User: What is this nanobody aimed at, and how does it sit?
The target, a DUF2849 domain-containing protein from Myxococcales: MARSRGTHFVITANRTDDGSAVYMRIDGSWAPRLREAWATASDAVRDAAVARARTQERVVCDPYSFKVVIGPEGPRATNVREQIRGVGPTSPLRRPDPALATRLSA
The starting nanobody: QVQLVESGGGLVQAGGSLRLSCAASGRTSSIRLMAWFRQAPGKEREFVAAVNKFGLTFYADSVKGRFTISRDNAKNTVFLQMNSLKPEDTAVYYCAAEGEGVGVYGSGDLDYWGQGTQVTVSS

The predicted pose of the binder on its target:
Amino acid sequence: MARSRGTHFVITANRTDDGSAVYMRIDGSWAPRLREAWATASDAVRDAAVARARTQERVVCDPYSFKVVIGPEGPRATNVREQIRGVGPTSPLRRPDPALATRLSA
Amino acid sequence: QVQLVESGGGLVQAGGSLRLSCAASGRTSSIRLMAWFRQAPGKEREFVAAVNKFGLTFYADSVKGRFTISRDNAKNTVFLQMNSLKPEDTAVYYCAAEGEGVGVYGSGDLDYWGQGTQVTVSS
Repeated sequence: MARSRGTHFVITANRTDDGSAVYMRIDGSWAPRLREAWATASDAVRDAAVARARTQERVVCDPYSFKVVIGPEGPRATNVREQIRGVGPTSPLRRPDPALATRLSA
Repeated sequence: QVQLVESGGGLVQAGGSLRLSCAASGRTSSIRLMAWFRQAPGKEREFVAAVNKFGLTFYADSVKGRFTISRDNAKNTVFLQMNSLKPEDTAVYYCAAEGEGVGVYGSGDLDYWGQGTQVTVSS
């Protein structure tokens, strides 16, 4: 019997006021960057979190979950759609210092 | 290295209330979320409620409005207040917890589980 490592999920949505992609933090707030997202391996907790996000229509819309891989810098998307959506056509001012390797930092 | 102990189960009439407790001990600072699951005879174990370390709560649709999960931050204890109990709520209730170990113990199940406490709701 093989015991596989669990798949992790994050909860994403679009901000109601500007449509930008956001990701649920562990405290229930919404982050602009995927690496700040809360990730869970539990299917039940994942589904309950999506249901909770559906009650926040004034803040976010179209919530859903997607699979991520957990790296040393946090959750990373593995499918192309979410990779593209995470960087978006409009982003906050990017710092010119590539040594920090931060995108969309506040 | 986290141990979970449930208490508060018992026999109660339909419409009644019961309060379950789950005390965590050991390396409790690593706990990010605590949850309740239940399993009725002949059925799959199902999610009931969860609360994370920031107090954000989650509920199964079948218990919303009747059950309330809460935590005592000082004592690493989670409670499940069960009101308006129905015979369908009869099950063994399990406490479970998710630790901090990202990717180390990820499985699809939570990392730590208690022994369970029986709740029986009679007509």

Model: All structures and binding effects here are computed, not measured. Numbering runs sequentially along each chain, without an antibody scheme.

The binder's CDR1 Leu33, framework Phe37 and Phe47, and CDR2 Phe58 cover a target helix bearing Ala44, Val45, Ala48, Ala49 and Arg52. Binder Arg32, Asn52 and Phe54 meet the target loop at Ile26, while CDR3 Glu98 hydrogen-bonds to target Thr40.

User: Take F58L/G103R. Phe58 lies against target Trp38, Ala48, Ala49 and Arg52, and CDR3 Gly103 grazes Arg5 and His8. Is this mutant an upgrade or a downgrade?

Model: A large predicted upgrade, and it becomes the template. Leu58 keeps the helix contacts, binder Leu56 gains target Asp27 and Trp38, and Arg103 forms a backbone hydrogen bond with target Gly6. Leucine may fit the helix more easily, but either mutation could be responsible.

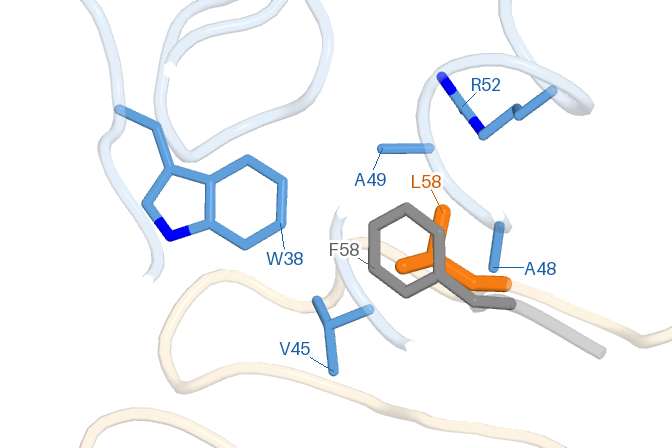
F58L by target Trp38, Ala48, Ala49 and Arg52, with the old side chain gray, the new orange and the target blue. Each close-up shows one of several predicted models, with close polar atoms joined by dashes; the text counts only contacts that most of the models share.

User: Leu58 rests on that helix, and CDR3 Val104 brushes target Ser4 and Arg5. Does L58K/V104E leave binding unchanged?

Model: No, predicted binding falls sharply. The nanobody docks differently, with Lys58 hydrogen-bonding to the backbone of target Ile84 and Gly86, and Glu104 skimming Ser65. Lysine probably suits the alanine patch poorly, though V104E may contribute.

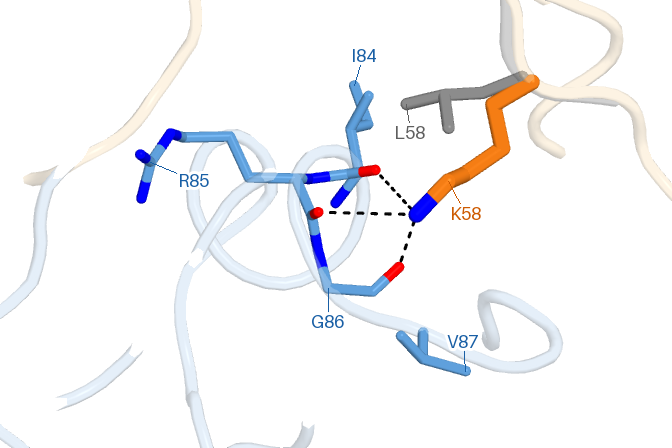
L58K near target Ile84 and Gly86, with the old binder laid onto the new pose.

User: CDR3 Ser107 only grazes target Ala41. Would you expect S107E to destabilise the complex?

Model: No, stability likely stays about the same, and the template keeps serine. Glu107 finds no lasting partner, so its charge probably remains in solvent.

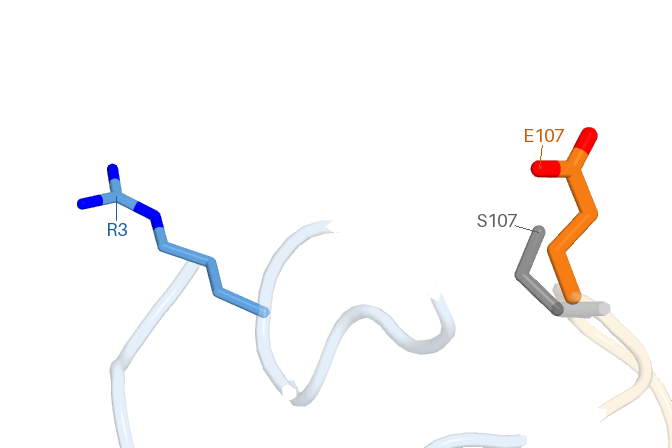
S107E with target Arg3.

User: Binder Arg103 has that backbone bond to target Gly6. Before I order R103I, does it hurt binding?

Model: Yes, predicted binding suffers, so arginine stays. Ile103 loses the bond and just brushes target Arg5. Its branched side chain may disfavor the loop shape that brings the backbones together.

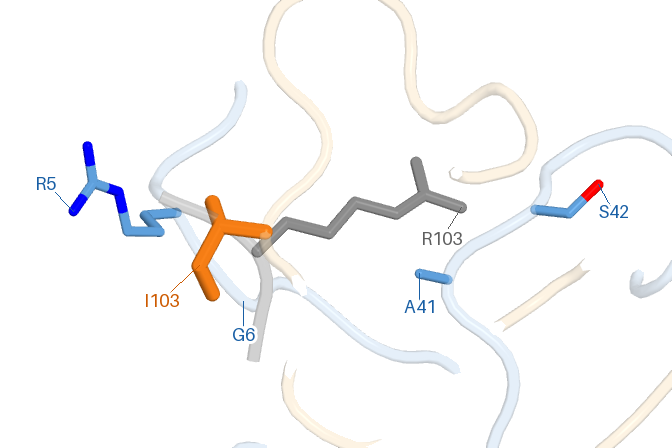
R103I near target Arg5 and Gly6.

User: CDR2 Leu56 nestles among target Asp27, Gly28, Trp38 and Arg52. Would you expect L56Y to help engagement?

Model: No, it should hinder engagement badly. The mutant has no reliable placement, so its contacts can't be read. The niche plausibly fits leucine too closely to take an aromatic ring.

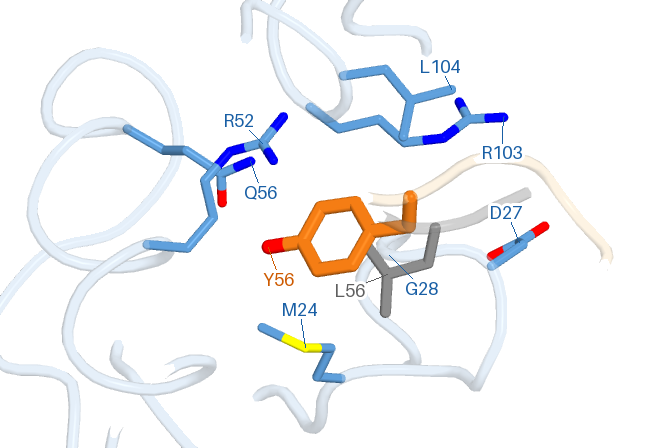
L56Y with target residues including Asp27, Gly28 and Arg52.

User: CDR3 Leu110 leans on target Ser42. Would L110Q be expected to bind less well than the template?

Model: Yes, much weaker binding is predicted. Gln110 only skims target Ser42 and Val45, and binder Glu98 stops resting against Thr40. Leucine may brace this part of CDR3 in a way polar glutamine cannot.

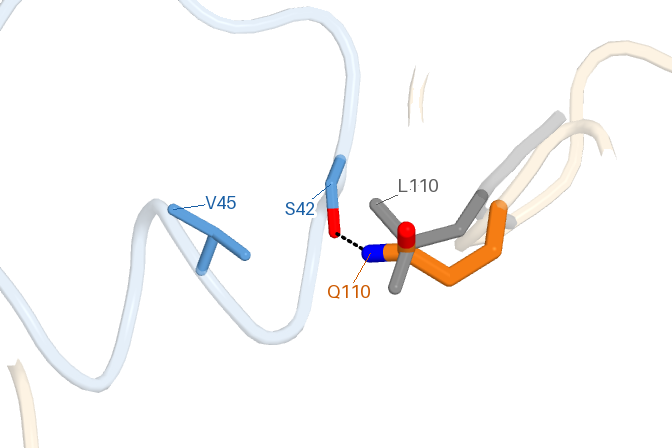
L110Q beside target Ser42 and Val45.

User: Binder Leu33 touches target Val45. Is L33K an upgrade or a downgrade?

Model: A severe predicted downgrade, with no trustworthy docking. Burying a charge against valine would cost lysine its water and offer little in return.

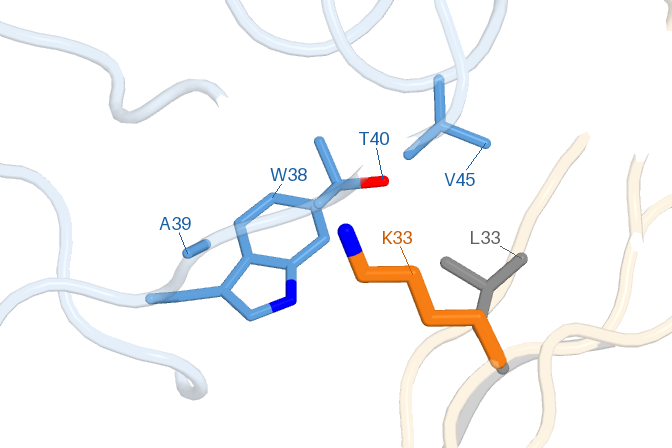
L33K near target Trp38 and Val45, with the mutant laid onto the earlier pose.

User: Binder Glu98 hydrogen-bonds to target Thr40 and the Ala41 backbone, and CDR3 Gly108 makes backbone bonds with Ala41 and Asp43. Does E98Y/G108H leave binding unchanged?

Model: No, computed binding drops steeply. The pose shifts: Tyr98 bonds to target Ser42, which Leu110 no longer touches, and His108 merely grazes Ser4. Binder Asp109, Asp111 and Tyr112 pick up the target's N-terminal stretch, apparently a poor exchange for the original bonds. Neither mutation can be blamed alone.

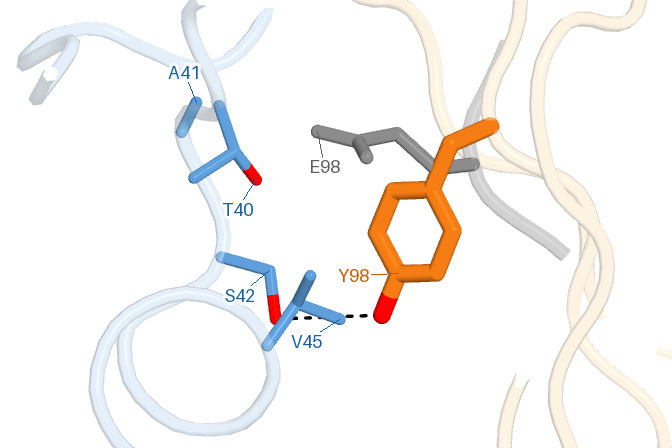
E98Y beside target Thr40, Ala41 and Ser42.

User: CDR3 Asp109 has no persistent target contact. Would you expect D109E to destabilise the complex?

Model: No, the complex is likely stabilised, and this is the new template. Glu109 has no regular partner either. Binder Val102 gains target Arg5, while Glu98 loses its bond to Ala41. These contacts don't clearly explain the gain.

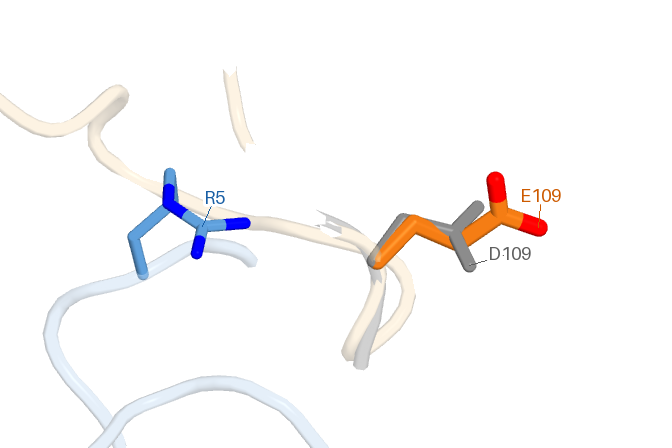
D109E with target Arg5.

User: CDR3 Tyr105 lies against target Arg3, and Gly108 bonds to the Asp43 backbone. Before I order Y105G/G108N, does it hurt binding?

Model: Yes, modelled binding suffers, and the template stands. Gly105 only brushes target Arg3 and Ser4, while Asn108 keeps the backbone bond and adds another hydrogen bond to Asp43. Moving a glycine may unsettle the loop, but the two effects aren't separated.

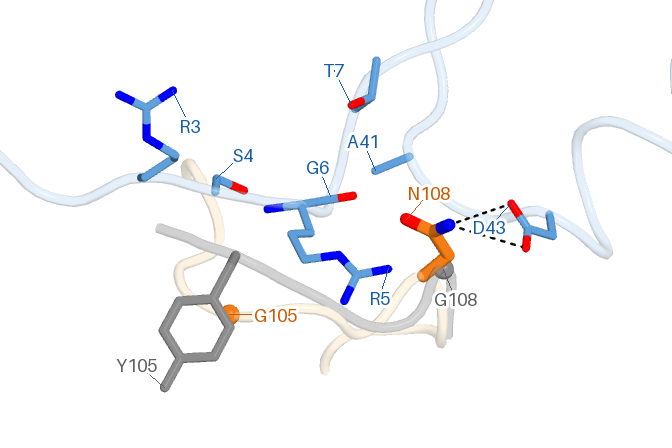
Y105G/G108N near target Arg3, Ser4 and Asp43.

User: Binder Asn52 hydrogen-bonds to the backbone of target Ile26. Would you expect N52R to help engagement?

Model: No, it should hinder engagement greatly. No dependable pose emerges. Arginine is probably too long for a position so near the target's backbone.

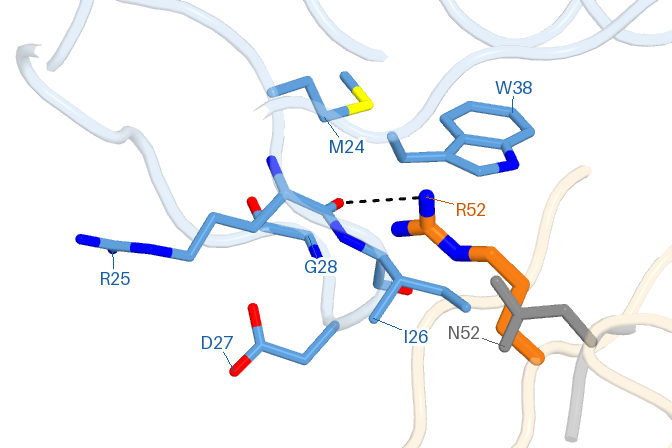
N52R near target Ile26, Asp27 and Trp38.

User: N52K/E109R replaces that same Ile26-bonding asparagine, plus the partnerless Glu109. Is this mutant predicted to bind less well than the template?

Model: Yes, far weaker binding is predicted, again without a settled placement. Lysine likely shares arginine's problem at binder position 52, although the charge reversal at 109 may add to it.

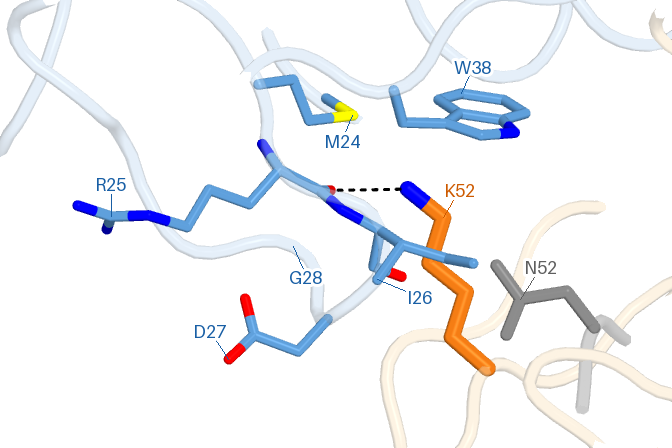
N52K near target Ile26, Asp27 and Trp38.

User: Binder Leu56 currently contacts target Asp27, Trp38 and Arg52. Is L56E an upgrade or a downgrade?

Model: A large predicted downgrade, and the docking is uncertain. Target Arg52 could offer a salt bridge, but glutamate would also face Asp27 and a tryptophan ring. Together with tyrosine's result, this suggests both size and nonpolar character matter.

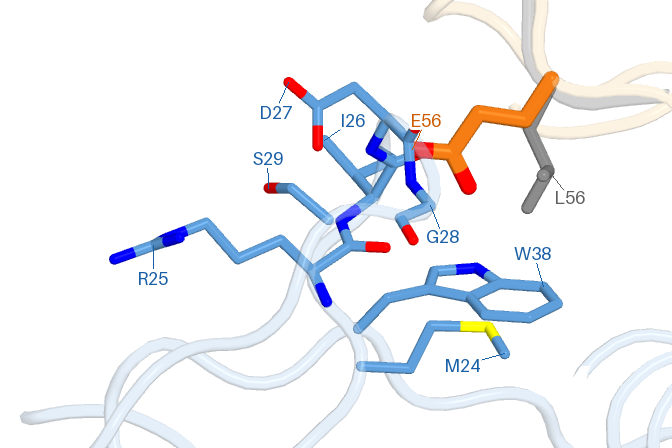
L56E near target Asp27 and Trp38, with the mutant laid onto the earlier pose.

User: Binder Asn52 still has its bond to target Ile26. Does N52T leave binding unchanged?

Model: No, predicted binding goes up, making this the template. Thr52 keeps the bond and also nestles against target Ile26 and Trp38. Binder Arg32, Leu33 and Leu56 gain Ile26, Trp38 and Gly28 respectively, though Val102 loses Arg5. Threonine seems to supply a hydroxyl for bonding and a methyl for packing within little space.

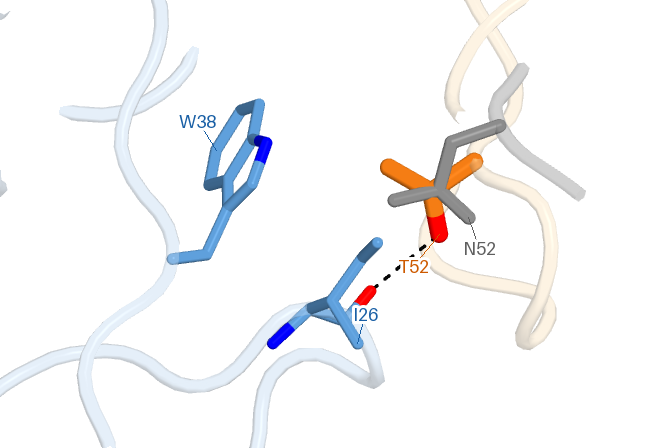
N52T beside target Ile26 and Trp38.

User: Binder Leu58 covers target Ala48, Ala49 and Arg52. Would you expect L58M to destabilise the complex?

Model: No, stability is likely comparable, and leucine stays. Met58 keeps those contacts and also reaches target Trp38 and Val45. The patch seems to accept either aliphatic side chain, with no reward for extra reach.

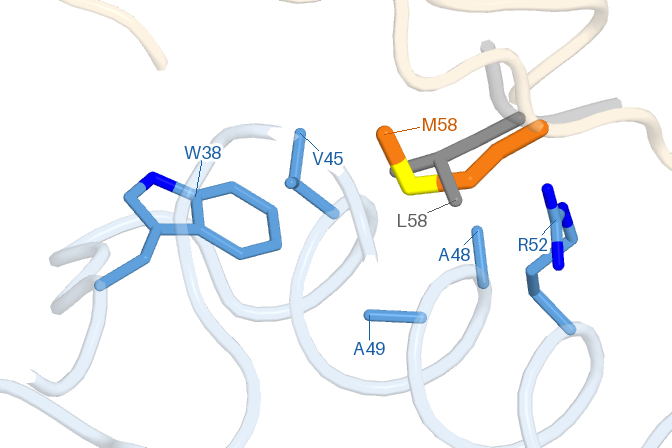
L58M among target Trp38, Val45, Ala48, Ala49 and Arg52.

User: Binder Tyr105 rests against target Arg3. Before I order Y105S, does it hurt binding?

Model: No, it's predicted to be essentially neutral, and the template is unchanged. Ser105 holds no lasting contact, so the ring appears dispensable. The Y105G/G108N loss may therefore come from glycine's flexibility or from Asn108.

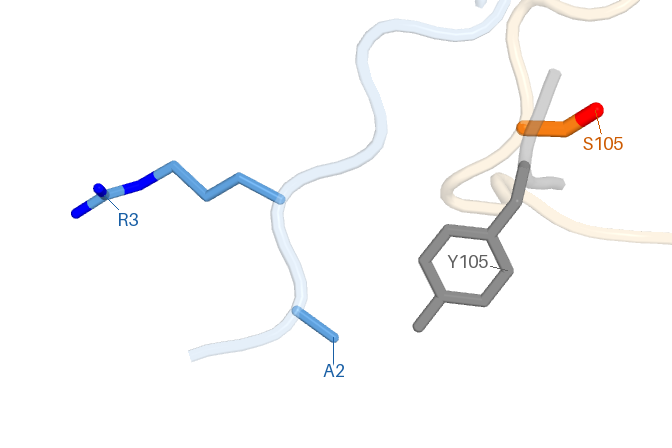
Y105S near target Ala2 and Arg3.

User: Which design comes out best overall?

Model: The N52T/F58L/G103R/D109E mutant, which is predicted to bind far better than the start and has a confidently modelled interface.
Its sequence: QVQLVESGGGLVQAGGSLRLSCAASGRTSSIRLMAWFRQAPGKEREFVAAVTKFGLTLYADSVKGRFTISRDNAKNTVFLQMNSLKPEDTAVYYCAAEGEGVRVYGSGELDYWGQGTQVTVSS

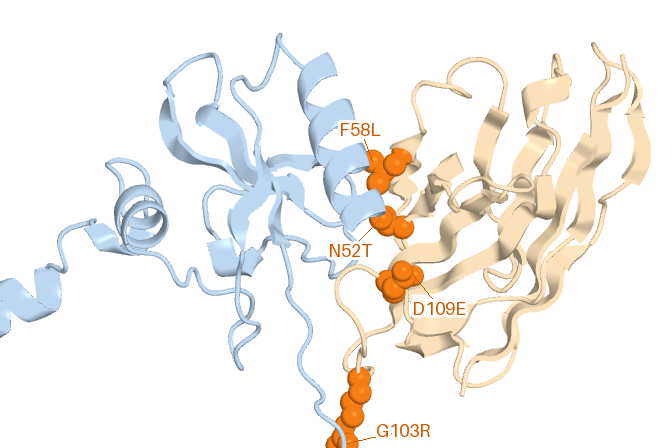
The whole final complex, target pale blue and binder pale orange, with side chains that differ from the start as orange spheres.

User: What does this target want from a binder?

Model: The predictions favor nonpolar cover for the target's helix and Trp38: binder Leu33, Leu56, and leucine or methionine at 58, flanked by the unvaried Phe37 and Phe47. Against the target's Ile26 loop, they favor a short hydrogen-bonding side chain at binder position 52, threonine above asparagine.

In CDR3, they favor keeping Glu98, Gly108 and Leu110 along the target stretch from Thr40 to Asp43, though only Leu110 is tested alone. Arginine beats isoleucine at 103 and glutamate beats aspartate at 109, while 105 and 107 show some tolerance.

The changes to avoid are charge at binder positions 33, 56 and probably 58, tyrosine at 56, long basic side chains at 52 and glutamine at 110. Added contacts alone do not guarantee better predicted binding.